# Fitting an antibody to a helical surface of a VRR-NUC protein

The site on this VRR-NUC domain-containing protein from Micrococcales posed a problem of mixed chemistry. Its helices placed methionines and leucines, which favor burial, beside polar and charged groups, which need water or a partner. An antibody Fv had to cover the former without stranding the latter.

Target sequence: MTARDMLAAGMTEDQLQRAVQERATRHGWRWHHETDSRRSNAGLPDLVMVHPVQRRIAFWELKRQSPRAKATDEQRAWLDDAAAAGAEAAIIRPIDLLDGTVDAMLAQRPNHL

Starting antibody: VH: EVQLVESGGGLVKPGGSLRLSCAASGFTFSYYFFSWVRQTPEKRLEWVATIFQEESSGYFPDSVQGRFTISRDNAKNSLYLQMNSLRAEDTAVYYCARLDVDQPSILFDSWGQGTTVTVSS VL: DIVMTQTPLSLSVTPGQPASISCKSSQSLLDSNGLSMLNWYLQKPGQSPQLLIYLASLRFSGVPDRFSGSGSGTDFTLKISRVEAEDVGVYYCLQDEEVPFTFGGGTKVEIK

Predicted structure:
């Protein structure tokens, strides 16, 4: 068992959220995290982010590493619709933070066709 | 200012038990993971235990598995090591250490001063 | 278990001169992303250990730039470009690629 697997299994959703938000800020993103789900439409992802310089919009659902921590059908549908509308959509788990995937996703993209 | 202060060390006979404590201050305790690391009389460093969440049982090397229990009380900013069935080879200075949660590596970024455990007839 | 072998066991250095410490692992410490899972600690006389270098080459906050780490895979080096009196102590490497996490046996650095 690697240190990374051990750390990923131990991380809570709140710890993941704090770390992801710090990384998003460092990469120039403005973000909002909804704290009162009773006032949100069903399935809205935890984290909404914009990068006006790069012209990017992202919707990320944050989950613990556990297989039991699944996105709901409504959350998955919301993420699919966001992607169809041209936003970046993802489910983010602690392993994605620890293996560098989160930083790669937040980083400036080269221009492409 | 980050501080970690260990206590509870002492002299105990083989087969005995001790409970070590680590009192933390100067940071938000619940944001971090914690470990116990010991230093033998020969000055070798050995990882002893790591705990993540208050409700978890932690991780241990085979040398102490089944004899040691790690716990934390987030309300009291405290970390504990329960050591049972102690052996002479458990004689060491025991340090508590803080780990950051968002690094891809086990970083003992703050250490206490240590508490001495001596297991001897 | 991954065995960590440090050399030399001790070294005596004239102030202002460089020092080099070797740490070798029995298995590769490269993780799946190419990170080298090797950290360096210093224990000064009468003190607890303190983190110097992580991920083989990154200096921890507040560590002077005369300390540098290098290496990959199984062979790692800590260098001190100009040894100062405050650098005296025992240096330990730690692998955290695989449980159980294991330390090297230590290298004692003294001023001559």
């Amino acid at each position: 068992m690697t240190a990374r697997d051990m750390l990923a299994a131990g991380m809570t959703e709140d710890q993941l959220q704090r770390a992801v938000q710090e990384r998003a800020t460092r990469h120039g993103w403005r973000w909002h995290h909804e704290t009162d789900s009773r006032r949100s439409n069903a399935g809205l992802p935890d984290l909404v982010m914009v990068h006006p310089v790069q012209r990017r919009i992202a919707f990320w659902e944050l989950k613990r590493q556990s297989p039991r921590a699944k996105a709901t059908d409504e959350q998955r549908a919301w993420l699919d619709d966001a992607a169809a509308a041209g936003a970046e959509a993802a489910i983010i788990r602690p392993i994605d933070l620890l293996d560098g995937t989160v930083d790669a996703m937040l980083a400036q993209r080269p221009n492409h066709l | 200012e980050v501080q970690l202060v260990e206590s509870g060390g002492g002299l105990v006979k083989p087969g005995g038990s001790l409970r070590l404590s680590c009192a933390a201050s100067g940071f938000t305790f619940s944001y971090y993971f914690f470990s116990w690391v010991r230093q033998t009389p020969e000055k070798r460093l050995e990882w002893v235990a790591t705990i993540f969440q208050e409700e978890s049982s932690g991780y241990f090397p085979d040398s102490v598995q089944g004899r040691f229990t790690i716990s934390r009380d987030n309300a009291k900013n405290s970390l504990y090591l329960q050591m049972n069935s102690l052996r002479a080879e458990d004689t060491a200075v025991y340090y508590c250490a803080r780990l950051d949660v968002d690094q891809p590596s086990i970083l003992f970024d703050s250490w206490g001063q240590g508490t001495t455990v001596t297991v001897s007839s | 278990d991954i065995v960590m072998t440090q050399t030399p066991l001790s070294l005596s250095v004239t102030p202002g001169q460089p020092a080099s410490i070797s740490c070798k692992s029995s298995q590769s410490l490269l993780d799946s992303n190419g990170l080298s899972m090797l950290n360096w600690y210093l224990q000064k006389p009468g003190q607890s250990p303190q983190l110097l270098i992580y991920l083989a080459s990154l200096r921890f906050s507040g560590v002077p730039d005369r300390f540098s780490g290098s290496g990959s895979g199984t062979d790692f080096t800590l260098k001190i470009s100009r040894v100062e009196a405050e650098d005296v102590g025992v240096y330990y490497c730690l692998q955290d690629e695989e449980v159980p996490f294991t330390f090297g046996g230590g290298t004692k650095v003294e001023i001559k």

Nothing was measured in a laboratory: every structure and outcome here was computed. Antibody residues are marked HC (heavy chain) or LC (light chain) and numbered sequentially along each chain, while unmarked residues belong to the target. Each variant was built on and compared with the baseline, the best design up to that point.

## 1. HC Phe52→Arg and LC Asp96→Glu

HC Phe52, in CDR-H2, lay against Met6, Leu7 and Gly10, while LC Asp96 only grazed Ala3. Computed binding went down sharply, and the pair was discarded. No reliable pose emerged. Putting a charge against a nonpolar patch was a plausible cause, although the mutations were not tested separately.

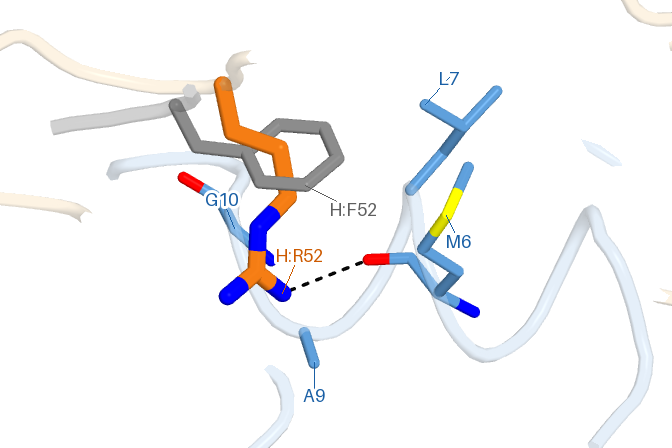
HC Phe52→Arg near Met6, Leu7 and Gly10, with the old side chain gray, the new one orange and target residues blue. Here and below, any dashes link polar atoms that lie close in one sampled model; only those that persist from model to model count as bonds in the text.

## 2. HC Phe52→Trp and HC Tyr59→Leu

This variant changed the same phenylalanine along with HC Tyr59, which covered Met1 and Met6. It was predicted to be neutral and was not kept. HC Trp52 touched Met6 and Gly10, while HC Leu59 and HC Ile106 also met Met6. Nonpolar coverage seemed to have been redistributed without net gain.

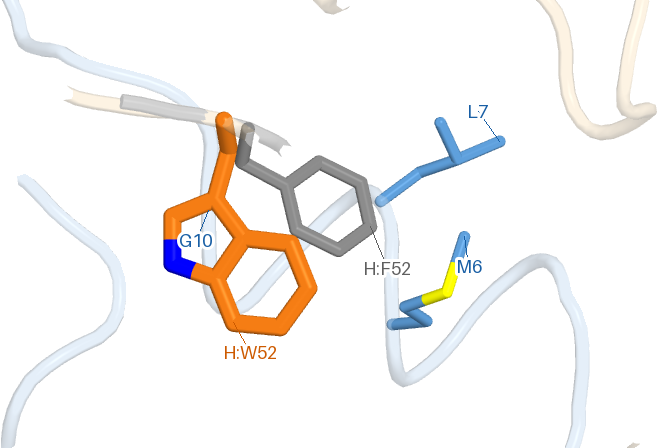
HC Phe52→Trp beside Met6, Leu7 and Gly10.

## 3. HC Val101→Phe

In CDR-H3, HC Val101 made only glancing contact with Met11, Gln15 and Leu98. The mutation was predicted to be tolerated, leaving the baseline unchanged. The ring rested on Met11 and Gln15, but HC Ser30 lost its backbone hydrogen bond to Gln15, perhaps cancelling the gain.

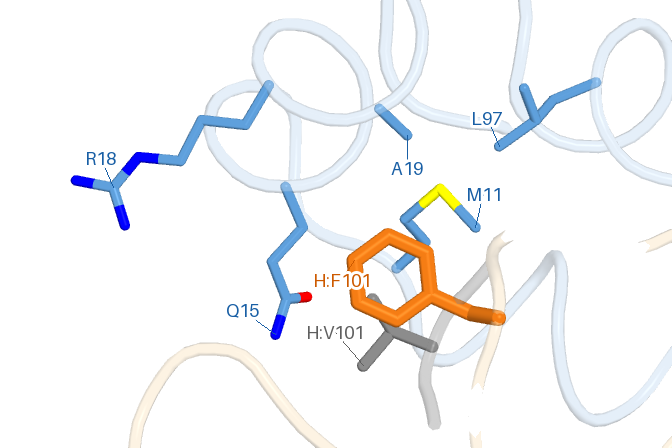
HC Val101→Phe with Met11, Gln15 and Ala19.

## 4. HC Gln53→Arg, HC Pro104→Phe and LC Glu97→Asp

HC Gln53 hydrogen-bonded to Gln15 and the Gly10 backbone and leaned on Thr12. HC Pro104 brushed Leu7 and Leu98, and LC Glu97 skimmed the target's first three residues. The variant ranked lower and was dropped. Its placement was uncertain, but arginine may have been too long to reproduce the amide's bonds.

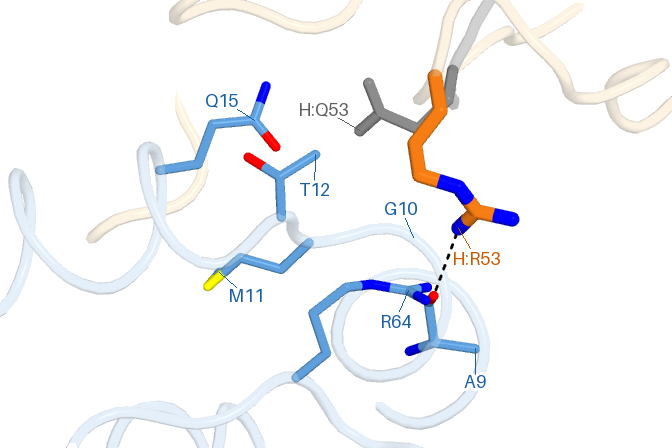
HC Gln53→Arg near Gly10, Thr12 and Gln15.

## 5. HC Gln53→Phe, LC Ser32→Glu and LC Glu97→His

Alongside the hydrogen-bonding HC Gln53 and peripheral LC Glu97, this variant replaced LC Ser32, a hydrogen-bond partner of Arg4. The combination was predicted to be deleterious and was rejected. There was no dependable pose to inspect. Phenylalanine could not supply the amide's hydrogen bonds, though either companion mutation might also have hurt.

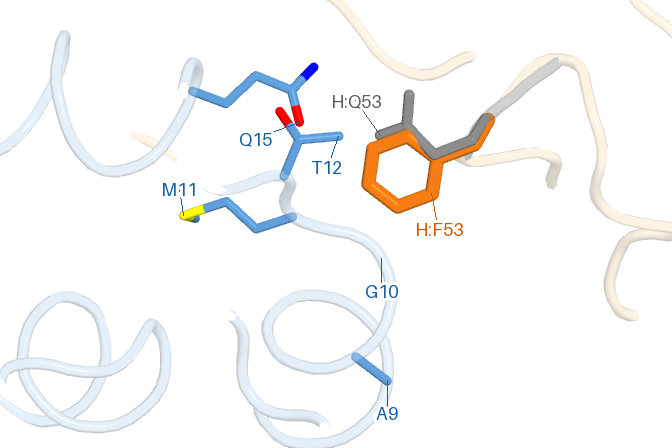
HC Gln53→Phe, laid onto the earlier design's pose, near Gly10, Thr12 and Gln15.

## 6. HC Gln53→Leu and LC Asn33→Gly

HC Gln53, the partner of Gly10 and Gln15, was changed together with LC Asn33, which lightly touched Arg4 and Asp99. Computed binding went down, so the baseline stood. The pose was again unresolved. Leucine roughly matched glutamine's size but lacked its polarity, hinting that filling this space was not enough.

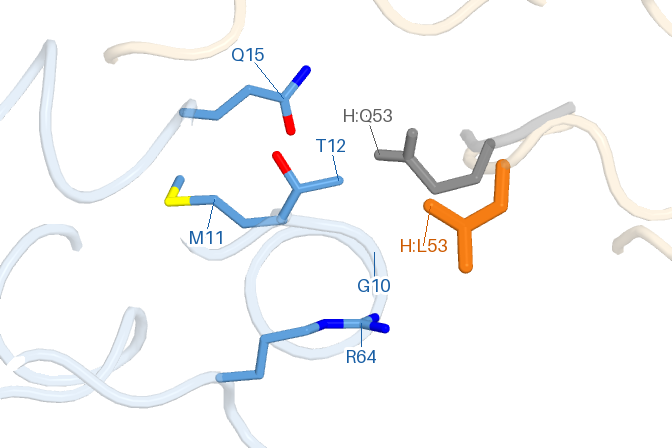
HC Gln53→Leu beside Gly10, Thr12 and Gln15.

## 7. HC Tyr59→Phe, HC Pro104→Met and LC Asn33→Trp

HC Tyr59 sat on Met1 and Met6, whereas HC Pro104 and LC Asn33 had only marginal contacts. These mutations were together predicted to be damaging and were set aside. Without a trustworthy pose, the cause remained open.

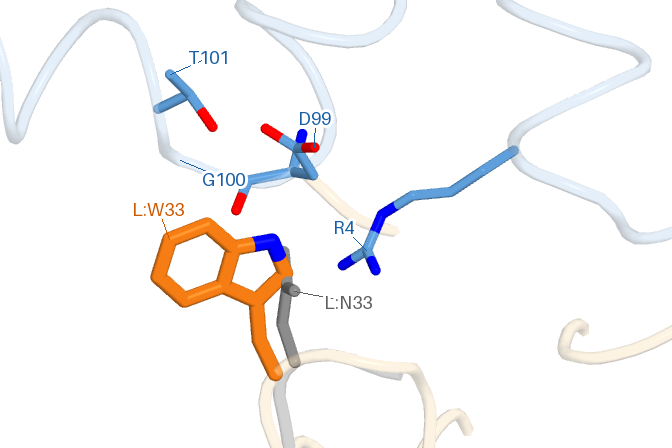
LC Asn33→Trp near Arg4, Asp99 and Thr101.

## 8. HC Gln53→Asn and LC Asn33→Lys

Here the amide bonded to Gly10 and Gln15 was shortened, and the residue grazing Arg4 and Asp99 became positive. The variant ranked about level with the baseline and was not adopted. HC Asn53 retained the Gly10 bond but missed Gln15, while LC Lys33 formed a salt bridge with Asp99. Gain and loss may have balanced.

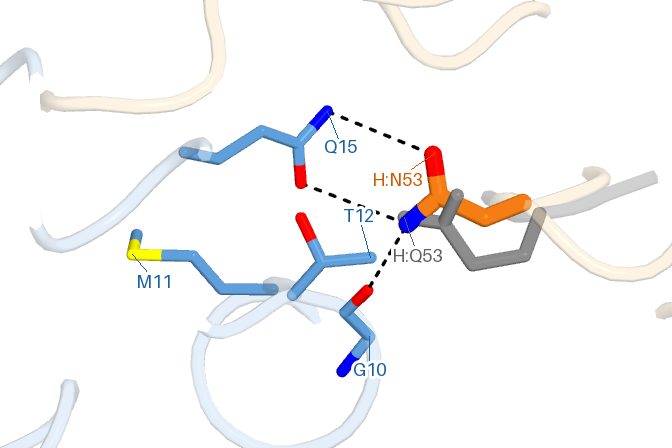
HC Gln53→Asn with Gly10, Thr12 and Gln15.

## 9. LC Ser32→Leu and LC Val99→Ala

LC Ser32 bonded to Arg4. LC Val99, in CDR-L3, touched Met1 and Met6 and shared a backbone hydrogen bond with Met1. The pair was predicted to be tolerated but was not retained. Of these contacts only the backbone bond survived, suggesting that neither original side chain contributed much.

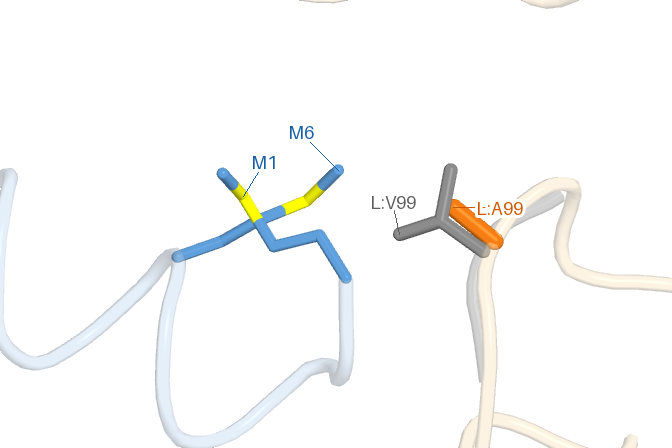
LC Val99→Ala beside Met1 and Met6.

## 10. HC Phe52→Val, HC Asp102→Thr and LC Asn33→Lys

HC Phe52 covered Met6, Leu7 and Gly10, and LC Asn33 barely reached Arg4 and Asp99. HC Asp102 bonded to Arg23 through its backbone but sat near the like-charged Glu22. Computed binding went up, and this variant became the baseline.

The pose shifted. HC Val52 touched Leu7 and Gly10, HC Thr102 hydrogen-bonded to Arg23 and Arg26, and LC Lys33 lay on Asp99 and bonded to Thr101. HC Phe33 reached Met11 and HC Val101 reached Leu98, while HC Gln53 lost its Gly10 bond. The smaller valine may have allowed this reseating, but no mutation could be credited alone.

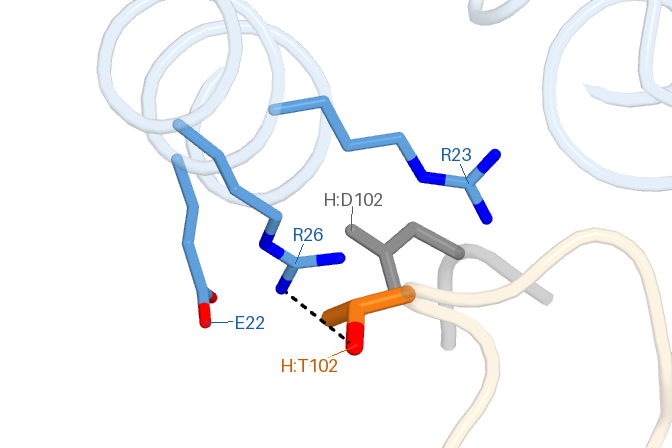
HC Asp102→Thr near Glu22, Arg23 and Arg26, with the old binder laid onto the new pose.

## 11. LC Val99→Phe

LC Val99 now contacted Ala3 and Met6 and still had its backbone bond to Met1. This single mutation was predicted to be beneficial and was carried forward. The Met1 bond disappeared, but the ring spanned Ala3, Met6 and Leu7, and HC Tyr59 also reached Leu7. Fuller burial of this nonpolar helix face probably outweighed the loss.

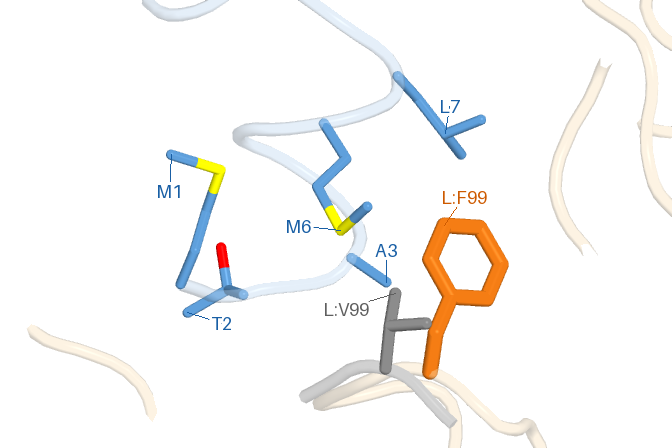
LC Val99→Phe with Met1, Ala3, Met6 and Leu7.

## 12. LC Glu98→Asp and LC Phe101→Met

LC Glu98 skirted Met1 and Ala3, and LC Phe101 rested on Ala3. The variant ranked far lower and was discarded. LC Asp98 remained peripheral and LC Met101 still touched Ala3, so local contacts did not explain the drop. Farther away, HC Tyr59 left Leu7 and LC Lys33 lost its Thr101 bond, possibly reflecting a disturbed fit.

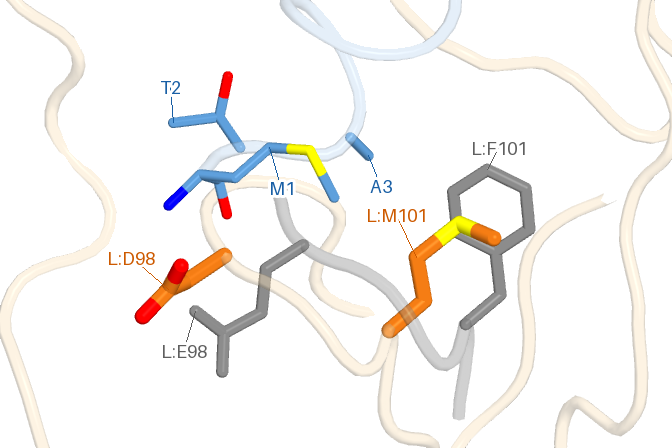
LC Glu98→Asp and LC Phe101→Met near Met1, Thr2 and Ala3.

## 13. HC Gln53→Asn and HC Thr102→Glu

In the current baseline, HC Gln53 only leaned on Thr12, and HC Thr102 lay against Ala19. The pair was predicted to be advantageous and became the baseline. HC Asn53 bonded to both Gln15 and the Gly10 backbone. HC Glu102 ran along Arg23 and formed a salt bridge with Arg26, despite nearby Glu22. The shorter amide may have suited the shifted pose, and glutamate's length may have let it reach a countercharge, but their shares were not separated.

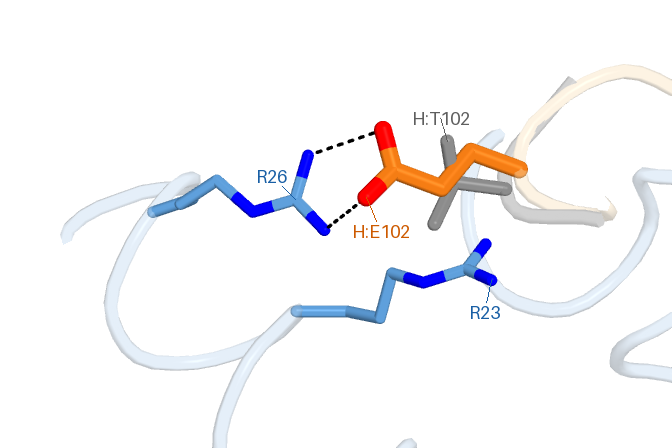
HC Thr102→Glu beside Arg23 and Arg26, with the old binder laid onto the new pose.

## 14. HC Phe33→Val and HC Tyr59→Glu

HC Phe33, in CDR-H1, bridged Leu7, Met11 and Leu98. HC Tyr59 covered Met6 and Leu7 and bonded to the Met6 backbone. Computed binding went down steeply, and both mutations were rejected. HC Val33 scarcely reached Leu7 and Gln15, while HC Glu59 kept only contact with Met6. Removing both rings probably left the nonpolar patch poorly covered.

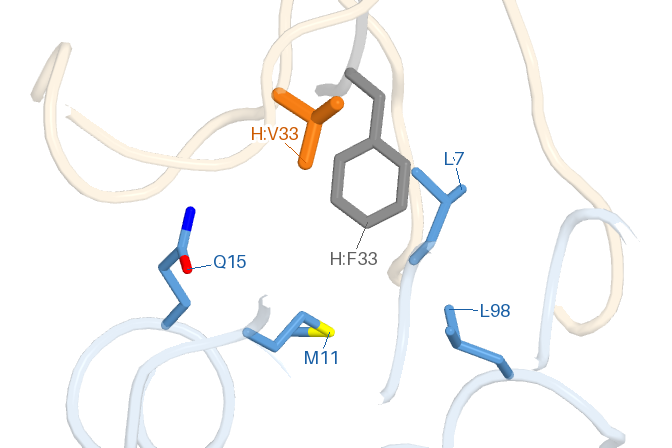
HC Phe33→Val with Leu7, Met11, Gln15 and Leu98.

## 15. HC Pro104→Trp, LC Glu97→Leu and LC Phe99→Leu

HC Pro104 touched Asp99 and bonded through its backbone to Arg4. LC Glu97 shared a backbone bond with Ala3, and LC Phe99 covered Ala3, Met6 and Leu7. The set was predicted to be strongly deleterious and was dropped. Both backbone bonds persisted, and HC Trp104 added contact with Gly100 and a bond to the Asp99 backbone. However, LC Leu99 and HC Tyr59 both missed Leu7, and HC Asn53 lost Gln15, losses that may have outweighed those additions.

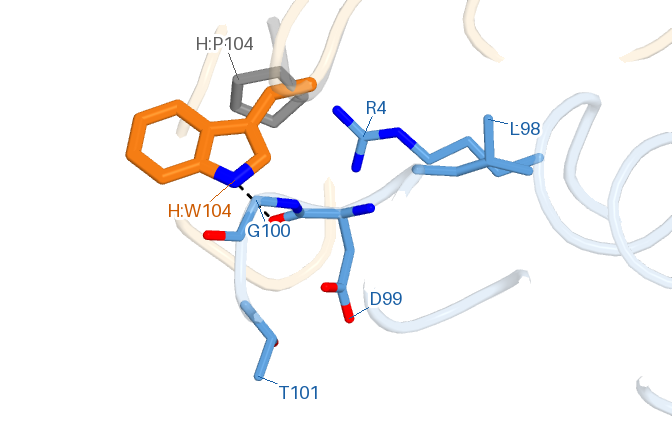
HC Pro104→Trp near Arg4, Asp99 and Gly100.

## 16. LC Asp96→Ser and LC Phe101→Leu

LC Asp96 grazed Ala3, on which LC Phe101 rested. The pair was predicted to be neutral, and the baseline stayed. Both new residues touched Ala3 only faintly, suggesting that close contact from these positions was dispensable.

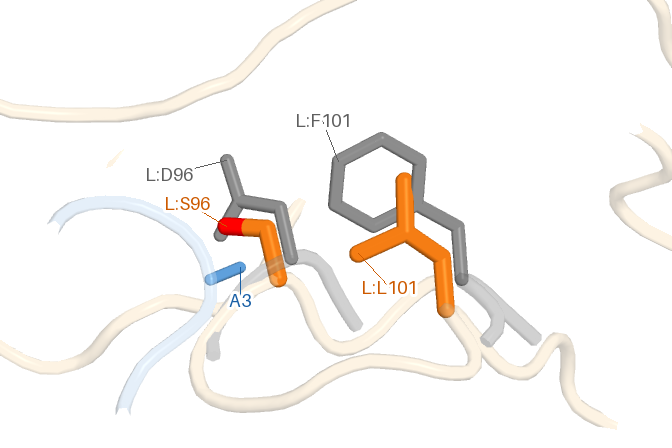
LC Phe101→Leu and LC Asp96→Ser beside Ala3.

## What this target wants from a binder

Variant 13 was the best design overall, ranking far higher than the start with a confidently predicted interface. It carried HC Phe52→Val, HC Gln53→Asn, HC Asp102→Glu, LC Asn33→Lys and LC Val99→Phe.

Final antibody: VH: EVQLVESGGGLVKPGGSLRLSCAASGFTFSYYFFSWVRQTPEKRLEWVATIVNEESSGYFPDSVQGRFTISRDNAKNSLYLQMNSLRAEDTAVYYCARLDVEQPSILFDSWGQGTTVTVSS VL: DIVMTQTPLSLSVTPGQPASISCKSSQSLLDSKGLSMLNWYLQKPGQSPQLLIYLASLRFSGVPDRFSGSGSGTDFTLKISRVEAEDVGVYYCLQDEEFPFTFGGGTKVEIK

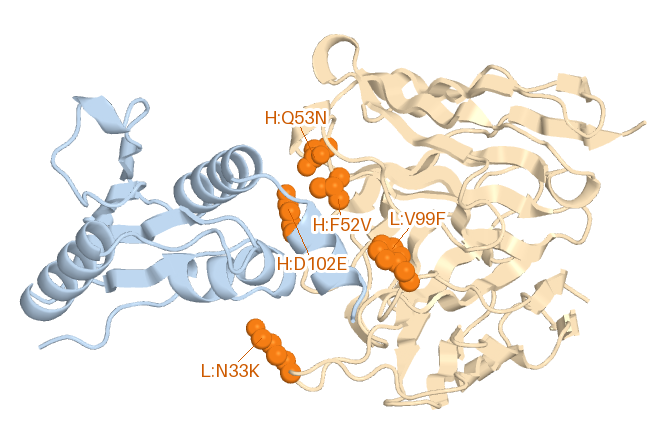
The whole final complex, with the target pale blue, the binder pale orange and side chains that differ from the start as orange spheres.

The predictions favored a well-covered nonpolar center around Leu7, extending to Ala3, Met6, Met11 and Leu98. Aromatic rings at HC 33, HC 59 and LC 99 supplied that cover, with compact aliphatic residues at HC 52, HC 101 and HC 106. Only LC Phe99 had its predicted benefit isolated.

Around this center, the favored design matched polar partners: an amide at HC 53 for Gly10 and Gln15, glutamate at HC 102 for Arg26, aspartate at LC 31 for Arg4, and lysine at LC 33 for Asp99 and Thr101.

Although the evidence came from combined mutations, the predictions argued against charges at HC 52 or HC 59, against replacing the HC 53 amide with arginine or a hydrophobe, and against bulk at HC 104. Above all, they favored keeping Leu7 covered, since every large computed loss after the pose shifted came with less contact there.